The starting design was a 68-residue helical minibinder that lay against a bacterial glucose 1-dehydrogenase, mainly through its fourth helix. All structures and binding changes described here were predicted by computation, not observed in experiments.

Target sequence: MILDQFRLDDQVAIVTGAGKGIGRATAVALAEAGADVVVAARTEADIEEVAAEIAGMGRRSLAVPTDVMDDDALDHLVDAAVAEMGHLDLLVNNAGGTPPRAAVDTSRRFMEKALSFNAISPFLLSVRAARAMVDTSGSGAIVNISSRSSQQIVPGFTAYGAAKLALNKITVSLAAEWAPRVRVNALSVGAVATDALEVVMLDEGMRRTLEEGTPMGRAGQPTDIAAAALYLLSPAAGWVTGKVLEVDGGNETPAISLPVAPLEPSAPEPAPEA

Starting design: GLLTDKEIEELIAIYDRLTKEGEYPEAIRTFSALSNEQVEQVIEKDDPDAATTLGSILILKNSPSYHP

The two are predicted to dock like this:
């Protein structure tokens, strides 16, 4: 039956950034499809709430407080998942994000942090998870939550866009290297109603610009992304690897722009005082 | 002046509560009352997942075209 191919019965998933937003919606959707879910984020209270929700649905869940920029925490996360659940099948790399920043204000440290959080951490966790998937289950699937900022031209998002573009390249390279046992795909996400977008949307003009500029006429919801992640992780996507799927309501250009100051000539130096 | 570590922790807790409750206008008002330097202190100490929202607030609070 074709609909059975969308189920994740008795598969074990790790979801990072799982305490809110896209990560939370994805963790809940995978449990709804039959998976047991390990939820990881830095804020323990948030992931304990998500784990309790999943347990209330009748699936196993484990909350593991995790800073994905700590390599030992990545080892612990994979080990805890295997110890508690017995095997590992699925990974969603969702932890990520970078504040918008004008290029002239973007330091080396800011750029390095953006690359570390959005590209390096997902890579390092993927390597650990793929080893565990093959050893405990013989196969697996990974979805990386990327961004349309990796592909669109968005002032203020140079560091974030570069990091997510690196994540797209990591995705396609690992997919080729790990086929056929582990599929690896990315979701290039548009303007989704998370805390960051909700703040911007309080401005009526920006909200109208987003709605009018988006072919589907609205911001995405975390569940729009969760549905795509479920598909890519499921047997229904068994022939899909190395792909970056745009889930963005049809936006070829940015839905909205932050008001980053233009680069102007420097002010002249004041004349010396007489 | 600069915020103490305790003040930063209290602001992070307020931000987390307000965003979890969907009280975005109050979150903007709370953080717009701070100096740019104080908001940056909170960004540096907060969870990276939250830093995107606070960075957006910082840019928007300094923009004459933004009208929440």
């Amino acid at each position: 039956m074709i609909l059975d191919q969308f189920r994740l019965d008795d598969q074990v998933a790790i979801v990072t950034g799982a305490g809110k937003g896209i990560g939370r919606a994805t963790a809940v959707a995978l449990a709804e499809a039959g998976a047991d879910v390990v939820v990881a984020a830095r804020t323990e209270a948030d992931i304990e709430e998500v784990a309790a929700e999943i347990a209330g649905m009748g699936r196993r869940s484990l909350a593991v407080p995790t800073d994905v920029m700590d390599d030992d925490a990545l080892d612990h996360l994979v080990d805890a998942a295997v110890a508690e659940m017995g095997h590992l099948d699925l990974l969603v790399n969702n932890a990520g994000g970078t504040p918008p920043r004008a290029a002239v204000d973007t330091s080396r440290r800011f750029m390095e942090k953006a690359l570390s959080f959005n590209a390096i951490s997902p890579f390092l966790l993927s390597v650990r998870a793929a080893r565990a998937m093959v050893d405990t289950s013989g196969s697996g699937a990974i979805v990386n939550i990327s961004s349309r900022s990796s592909q669109q031209i968005v002032p203020g998002f140079t560091a974030y866009g570069a990091a997510k573009l690196a994540l797209n390249k990591i995705t396609v390279s690992l997919a080729a290297e790990w086929a056929p046992r582990v599929r690896v795909n990315a979701l290039s996400v548009g303007a989704v109603a998370t805390d960051a977008l909700e703040v911007v949307m309080l401005d009526e003009g920006m909200r109208r610009t987003l709605e009018e500029g988006t072919p589907m006429g609205r911001a995405g919801q975390p569940t729009d992304i969760a549905a795509a992640a479920l598909y890519l992780l499921s047997p229904a996507a068994g022939w899909v690897t190395g792909k970056v799927l745009e889930v963005d309501g049809g936006n070829e250009t940015p839905a909205i722009s932050l008001p980053v100051a233009p680069l102007e000539p420097s002010a002249p130096e004041p004349a010396p005082e007489a | 002046g600069l915020l103490t570590d305790k003040e930063i922790e209290e602001l992070i807790a307020i931000y987390d509560r307000l965003t979890k409750e969907g009280e975005y206008p109050e979150a903007i008002r709370t953080f717009s009352a701070l100096s740019n330097e104080q908001v940056e202190q909170v960004i540096e100490k907060d969870d990276p997942d939250a830093a995107t929202t606070l960075g957006s607030i910082l840019i928007l609070k300094n923009s004459p075209s933004y009208h929440p």

The binder's fourth helix rested on a largely nonpolar surface formed by target Pro99 and Pro100, the helical stretch from Asp195 to Met206, and Leu258 and Pro259. Its second helix and tail also met that stretch. Each step was made on, and compared with, the template, meaning the best design so far.

## Step 1: Position 24

Replacing Tyr24 with Ile reduced predicted binding. The tyrosine, in the second helix, had hydrogen-bonded to target Asp195 and lain against Glu198 and Leu202. Isoleucine has neither its hydroxyl nor its reach, a plausible cause, although the variant could not be placed reliably on the target.

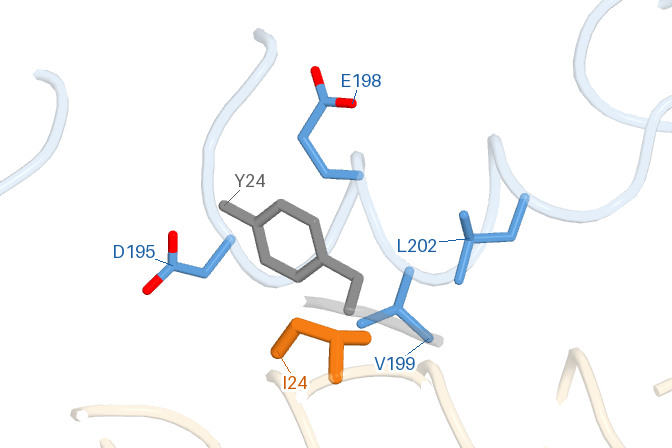
Tyr24 to Ile, with the old side chain gray, the new one orange, and target Asp195, Glu198, Val199 and Leu202 blue. Only one of the repeated predictions is pictured each time, with dashes for its possible hydrogen bonds; the text goes by what most predictions agree on, which may be fewer bonds.

## Step 2: Positions 20 and 60

With Lys20 to His and Leu60 to Ser, the design ranked far worse. Binder Lys20, in the first helix, had formed salt bridges with target Asp46 and Glu49, while Leu60, in the fourth, had nestled among target Val200, Met206, Leu258 and Pro259. No dependable binding arrangement emerged, and the loss of either charge or nonpolar bulk could have been responsible.

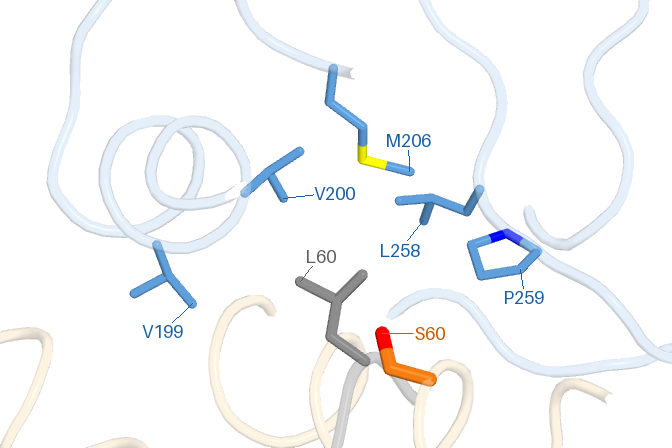
Leu60 to Ser among target Val199, Val200, Met206, Leu258 and Pro259.

## Step 3: Position 56

Ser56 to Val greatly increased predicted affinity, and this variant became the template. The serine, in the fourth helix, had only grazed target Pro100 and Leu258, whereas valine settled against both. A compact hydrocarbon probably suited these nonpolar neighbours better than a hydroxyl did, enough to outweigh the contacts lost between binder Thr53 and target Val199, and between binder Leu60 and target Leu258.

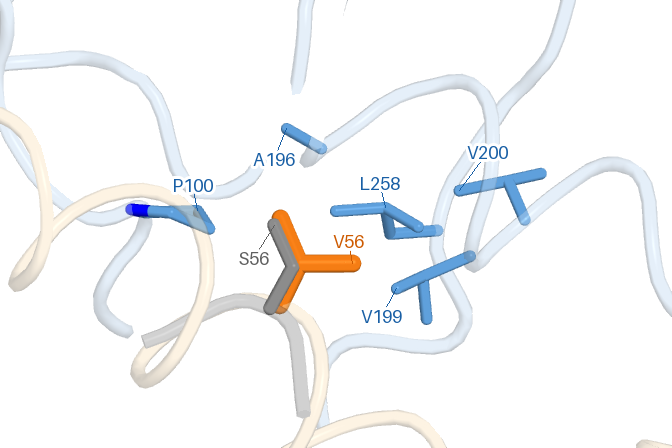
Ser56 to Val beside target Pro100, Ala196, Val199, Val200 and Leu258.

## Step 4: Positions 52 and 57

Thr52 to Lys and Ile57 to Trp, both in the fourth helix, underperformed badly in silico. Lysine touched target Ala196 but gave up the threonine's hydrogen bond to the backbone of target Thr98. Tryptophan met target Val199, as isoleucine had. The missing bond or the added bulk may have cost more than new packing elsewhere repaid.

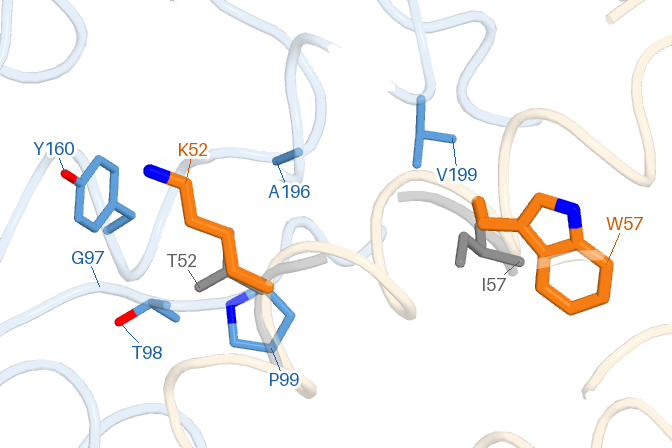
Thr52 to Lys and Ile57 to Trp near target Thr98, Ala196 and Val199.

## Step 5: Positions 49 and 51

Together, Asp49 to Tyr and Ala51 to Trp made the design much less likely to bind, by the model. Position 49, early in the fourth helix, traded a glancing contact with target Lys20 for another with Gly17. Where alanine had touched target Pro99, tryptophan also reached Thr98, Phe110 and Lys113, yet binder Ile59 parted from target Leu258. The large rings may have unsettled the helix.

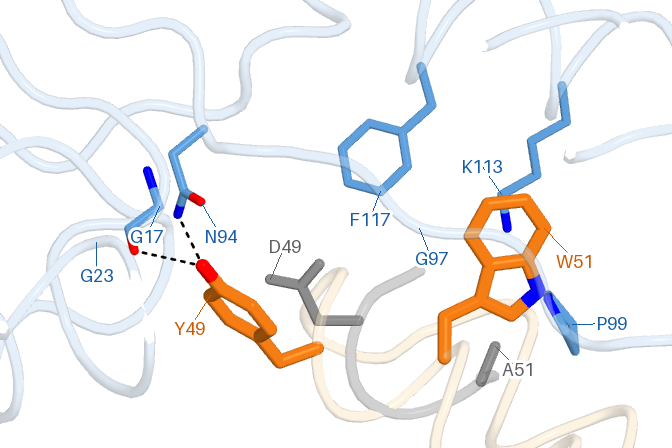
Asp49 to Tyr and Ala51 to Trp, with target residues including Gly17, Pro99, Lys113 and Phe117.

## Step 6: Positions 20 and 66

After Lys20 to Leu and Tyr66 to Leu, predicted affinity decreased sharply. The first replacement removed the salt bridges to target Asp46 and Glu49. The second, in the tail, left leucine against target Met206 and Pro259 without the tyrosine's hydrogen bond to the Val199 backbone. Binder Leu60 and His67 also lost contacts, suggesting that this end of the interface had loosened.

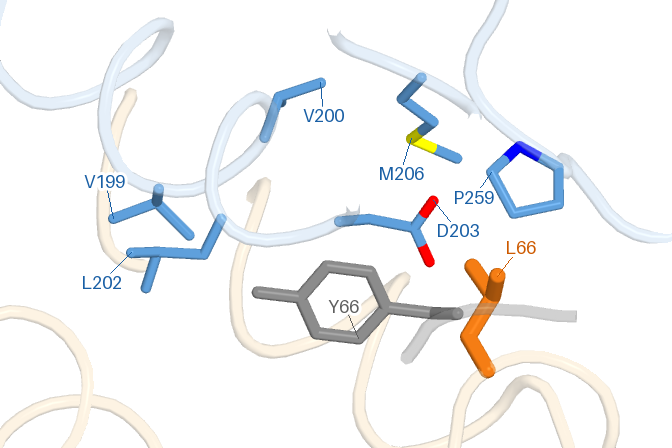
Tyr66 to Leu near target Val199, Asp203, Met206 and Pro259.

## Step 7: Position 68

Pro68 to Lys ranked worse than the template. The terminal proline had leaned on target Leu202, but lysine found no lasting partner. Binder Tyr66 lost its hold on target Val199 and Met206, and binder Leu60 left target Val200, so the rigid proline may have helped seat the tail.

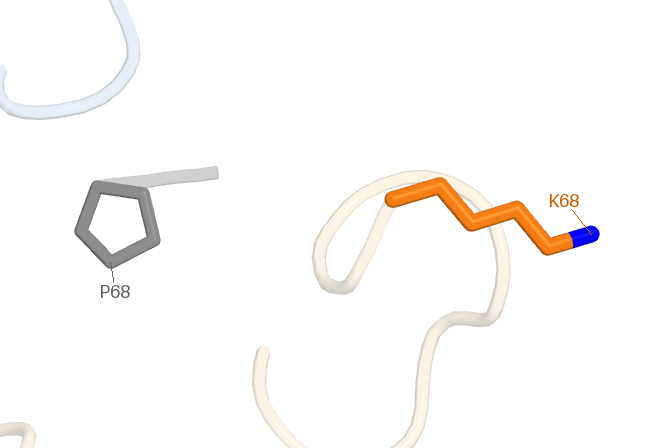
Pro68 to Lys, with the old binder laid onto the new pose and no target residue near enough to draw.

## Step 8: Positions 19 and 56

Thr19 to Arg combined with Val56 to Phe reduced predicted binding. Arginine, in the first helix, kept the contact with target Asp195 but brought a positive charge close to target Lys20. Phenylalanine retained the valine's partners and added target Phe157, Ala196 and Val200, while binder Tyr24 slipped off target Leu202. Charge repulsion or crowding could explain why broader contact did not pay.

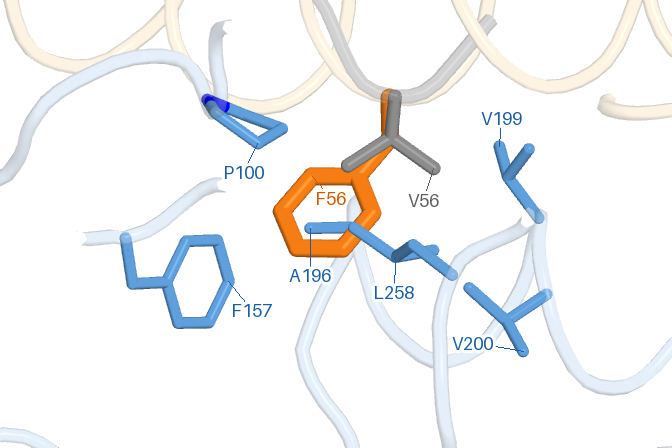
Val56 to Phe amid target Pro100, Phe157, Ala196, Val200 and Leu258.

## Step 9: Positions 15 and 56

The design carrying Tyr15 to Trp and Val56 to Arg ranked far worse, and its position on the target was uncertain. Tyr15, in the first helix, had merely brushed target Asp195, whereas Val56 had sat against target Pro100 and Leu258. Burying a long, charged side chain there would probably be costly, though the tryptophan may also have contributed.

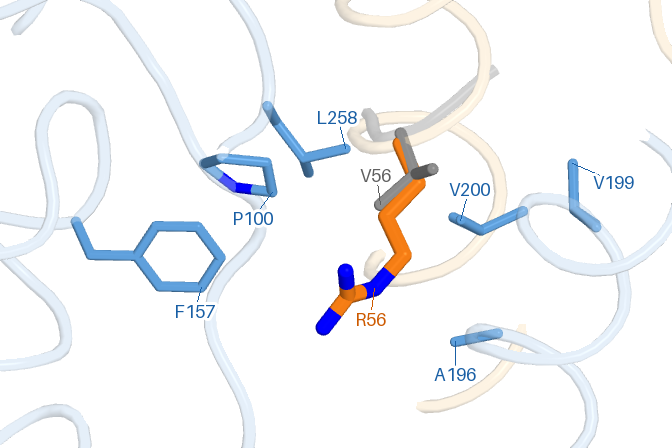
Val56 to Arg, shown with target Pro100, Phe157, Val200 and Leu258.

## Step 10: Positions 25 and 46

Pro25 to Arg and Asp46 to Ala improved predicted binding, and both entered the template. Arginine, in the second helix, touched target Leu202 as proline had, and binder loop position 46 had no steady partner before or after. Binder Lys20 even lost its salt bridges to the target. The contacts did not explain the gain.

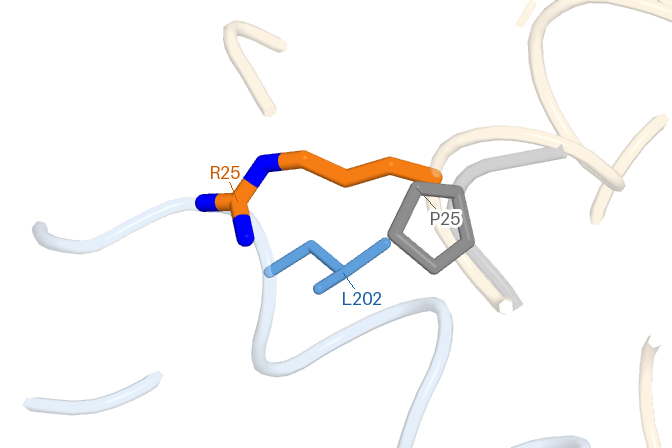
Pro25 to Arg beside target Leu202.

## Step 11: Positions 56 and 57

Val56 to Ser with Ile57 to Lys greatly decreased predicted affinity. Serine kept contact with target Leu258 but not Pro100, and lysine abandoned the isoleucine's partner, target Val199. Binder Thr53 also lost its packing and its hydrogen bond to the backbone of target Ala196. Making this face polar apparently loosened the middle of the fourth helix.

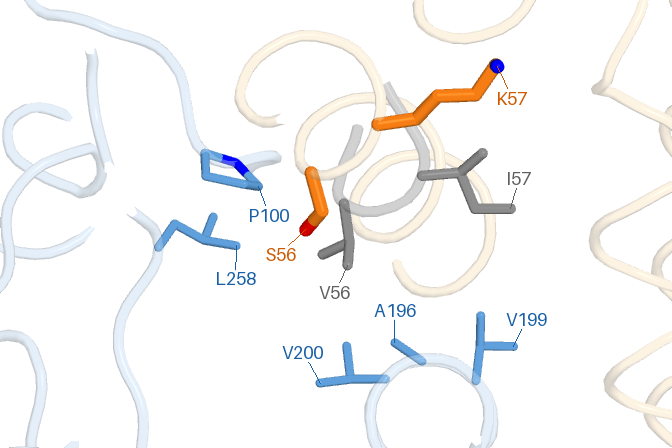
Val56 to Ser and Ile57 to Lys facing target Pro100, Ala196, Val199 and Leu258.

## Step 12: Positions 25 and 65

Arg25 to Lys and Ser65 to Pro underperformed by a wide margin in silico. Lysine preserved both the charge and the contact with target Leu202. Proline lost the serine's faint contacts with target Asp203, Met206 and Pro259; binder Leu60 also left target Val200 and Met206, and binder Tyr66 lost its hydrogen bond. Proline's restricted backbone may have redirected the tail, but it was not tested alone.

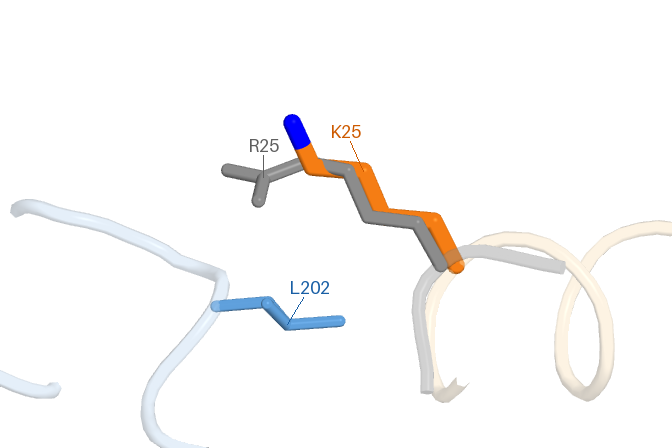
Arg25 to Lys next to target Leu202.

## Step 13: Position 24

Tyr24 to Lys left the design less likely to bind, by the model. Lysine formed salt bridges with target Asp195 and Glu198 but gave up the ring's contacts with Val199 and Leu202, and binder Thr19 separated from target Asp195. Taken with the isoleucine result, this suggested that neither charge nor nonpolar character alone could match tyrosine's ring and hydroxyl.

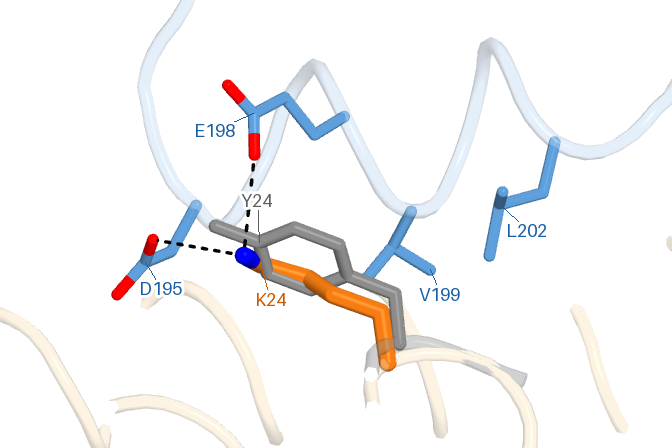
Tyr24 to Lys against target Asp195, Glu198, Val199 and Leu202.

## Step 14: Positions 28 and 49

Ile28 to Tyr and Asp49 to Gly outperformed the template in silico, and both were kept. Isoleucine, in the second helix, had pressed on target Val199, whereas tyrosine only skimmed Val199 and Leu202. Glycine dropped the aspartate's contact with target Lys20, and binder Ile57 left target Val199. However, binder Tyr15 gained a hydrogen bond to target Asp195, and binder Tyr66 reached target Val200, so the benefit may have been indirect.

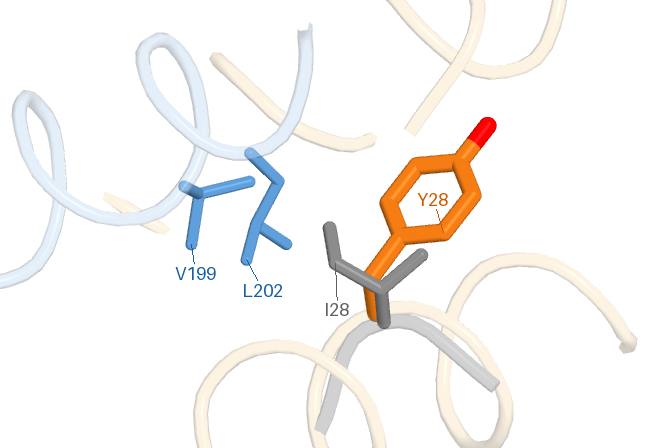
Ile28 to Tyr near target Val199 and Leu202.

## What the predictions favored

The design from step 14 was the best of the series and ranked far better than the start. It carried Arg25, Tyr28, Ala46, Gly49 and Val56, and its interface was predicted with confidence.

Final design: GLLTDKEIEELIAIYDRLTKEGEYREAYRTFSALSNEQVEQVIEKADPGAATTLGVILILKNSPSYHP

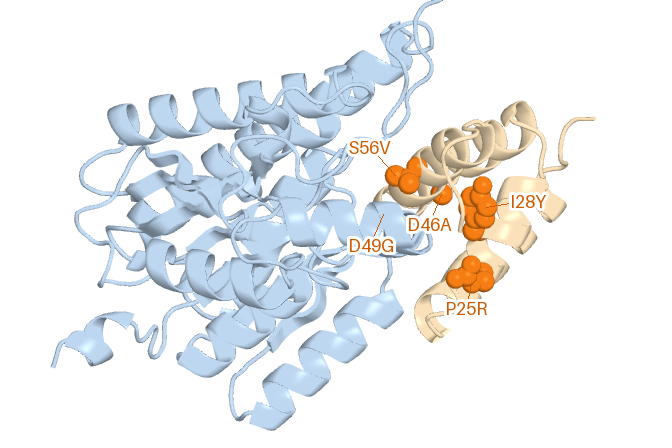
The final complex, with the target pale blue, the binder pale orange and the side chains that differ from the start as orange spheres.

The predictions favored a nonpolar face on the binder's fourth helix, with Val56 and Ile59 against target Pro100 and Leu258, and Leu60 against target Val200, Met206 and Pro259. Compact valine at position 56 was the only gain traced to a single replacement. Around this core, they favored tyrosines that both packed and hydrogen-bonded, Tyr24 to target Asp195 and Tyr66 to the target Val199 backbone, along with a tail ending in Pro68.

They argued against isoleucine or lysine at binder position 24, serine at 56 and lysine at 68. Paired replacements gave less certain warnings against large rings or charges on the fourth helix's contact face, and against proline at 65. Extra contacts or salt bridges did not in themselves ensure better predicted binding.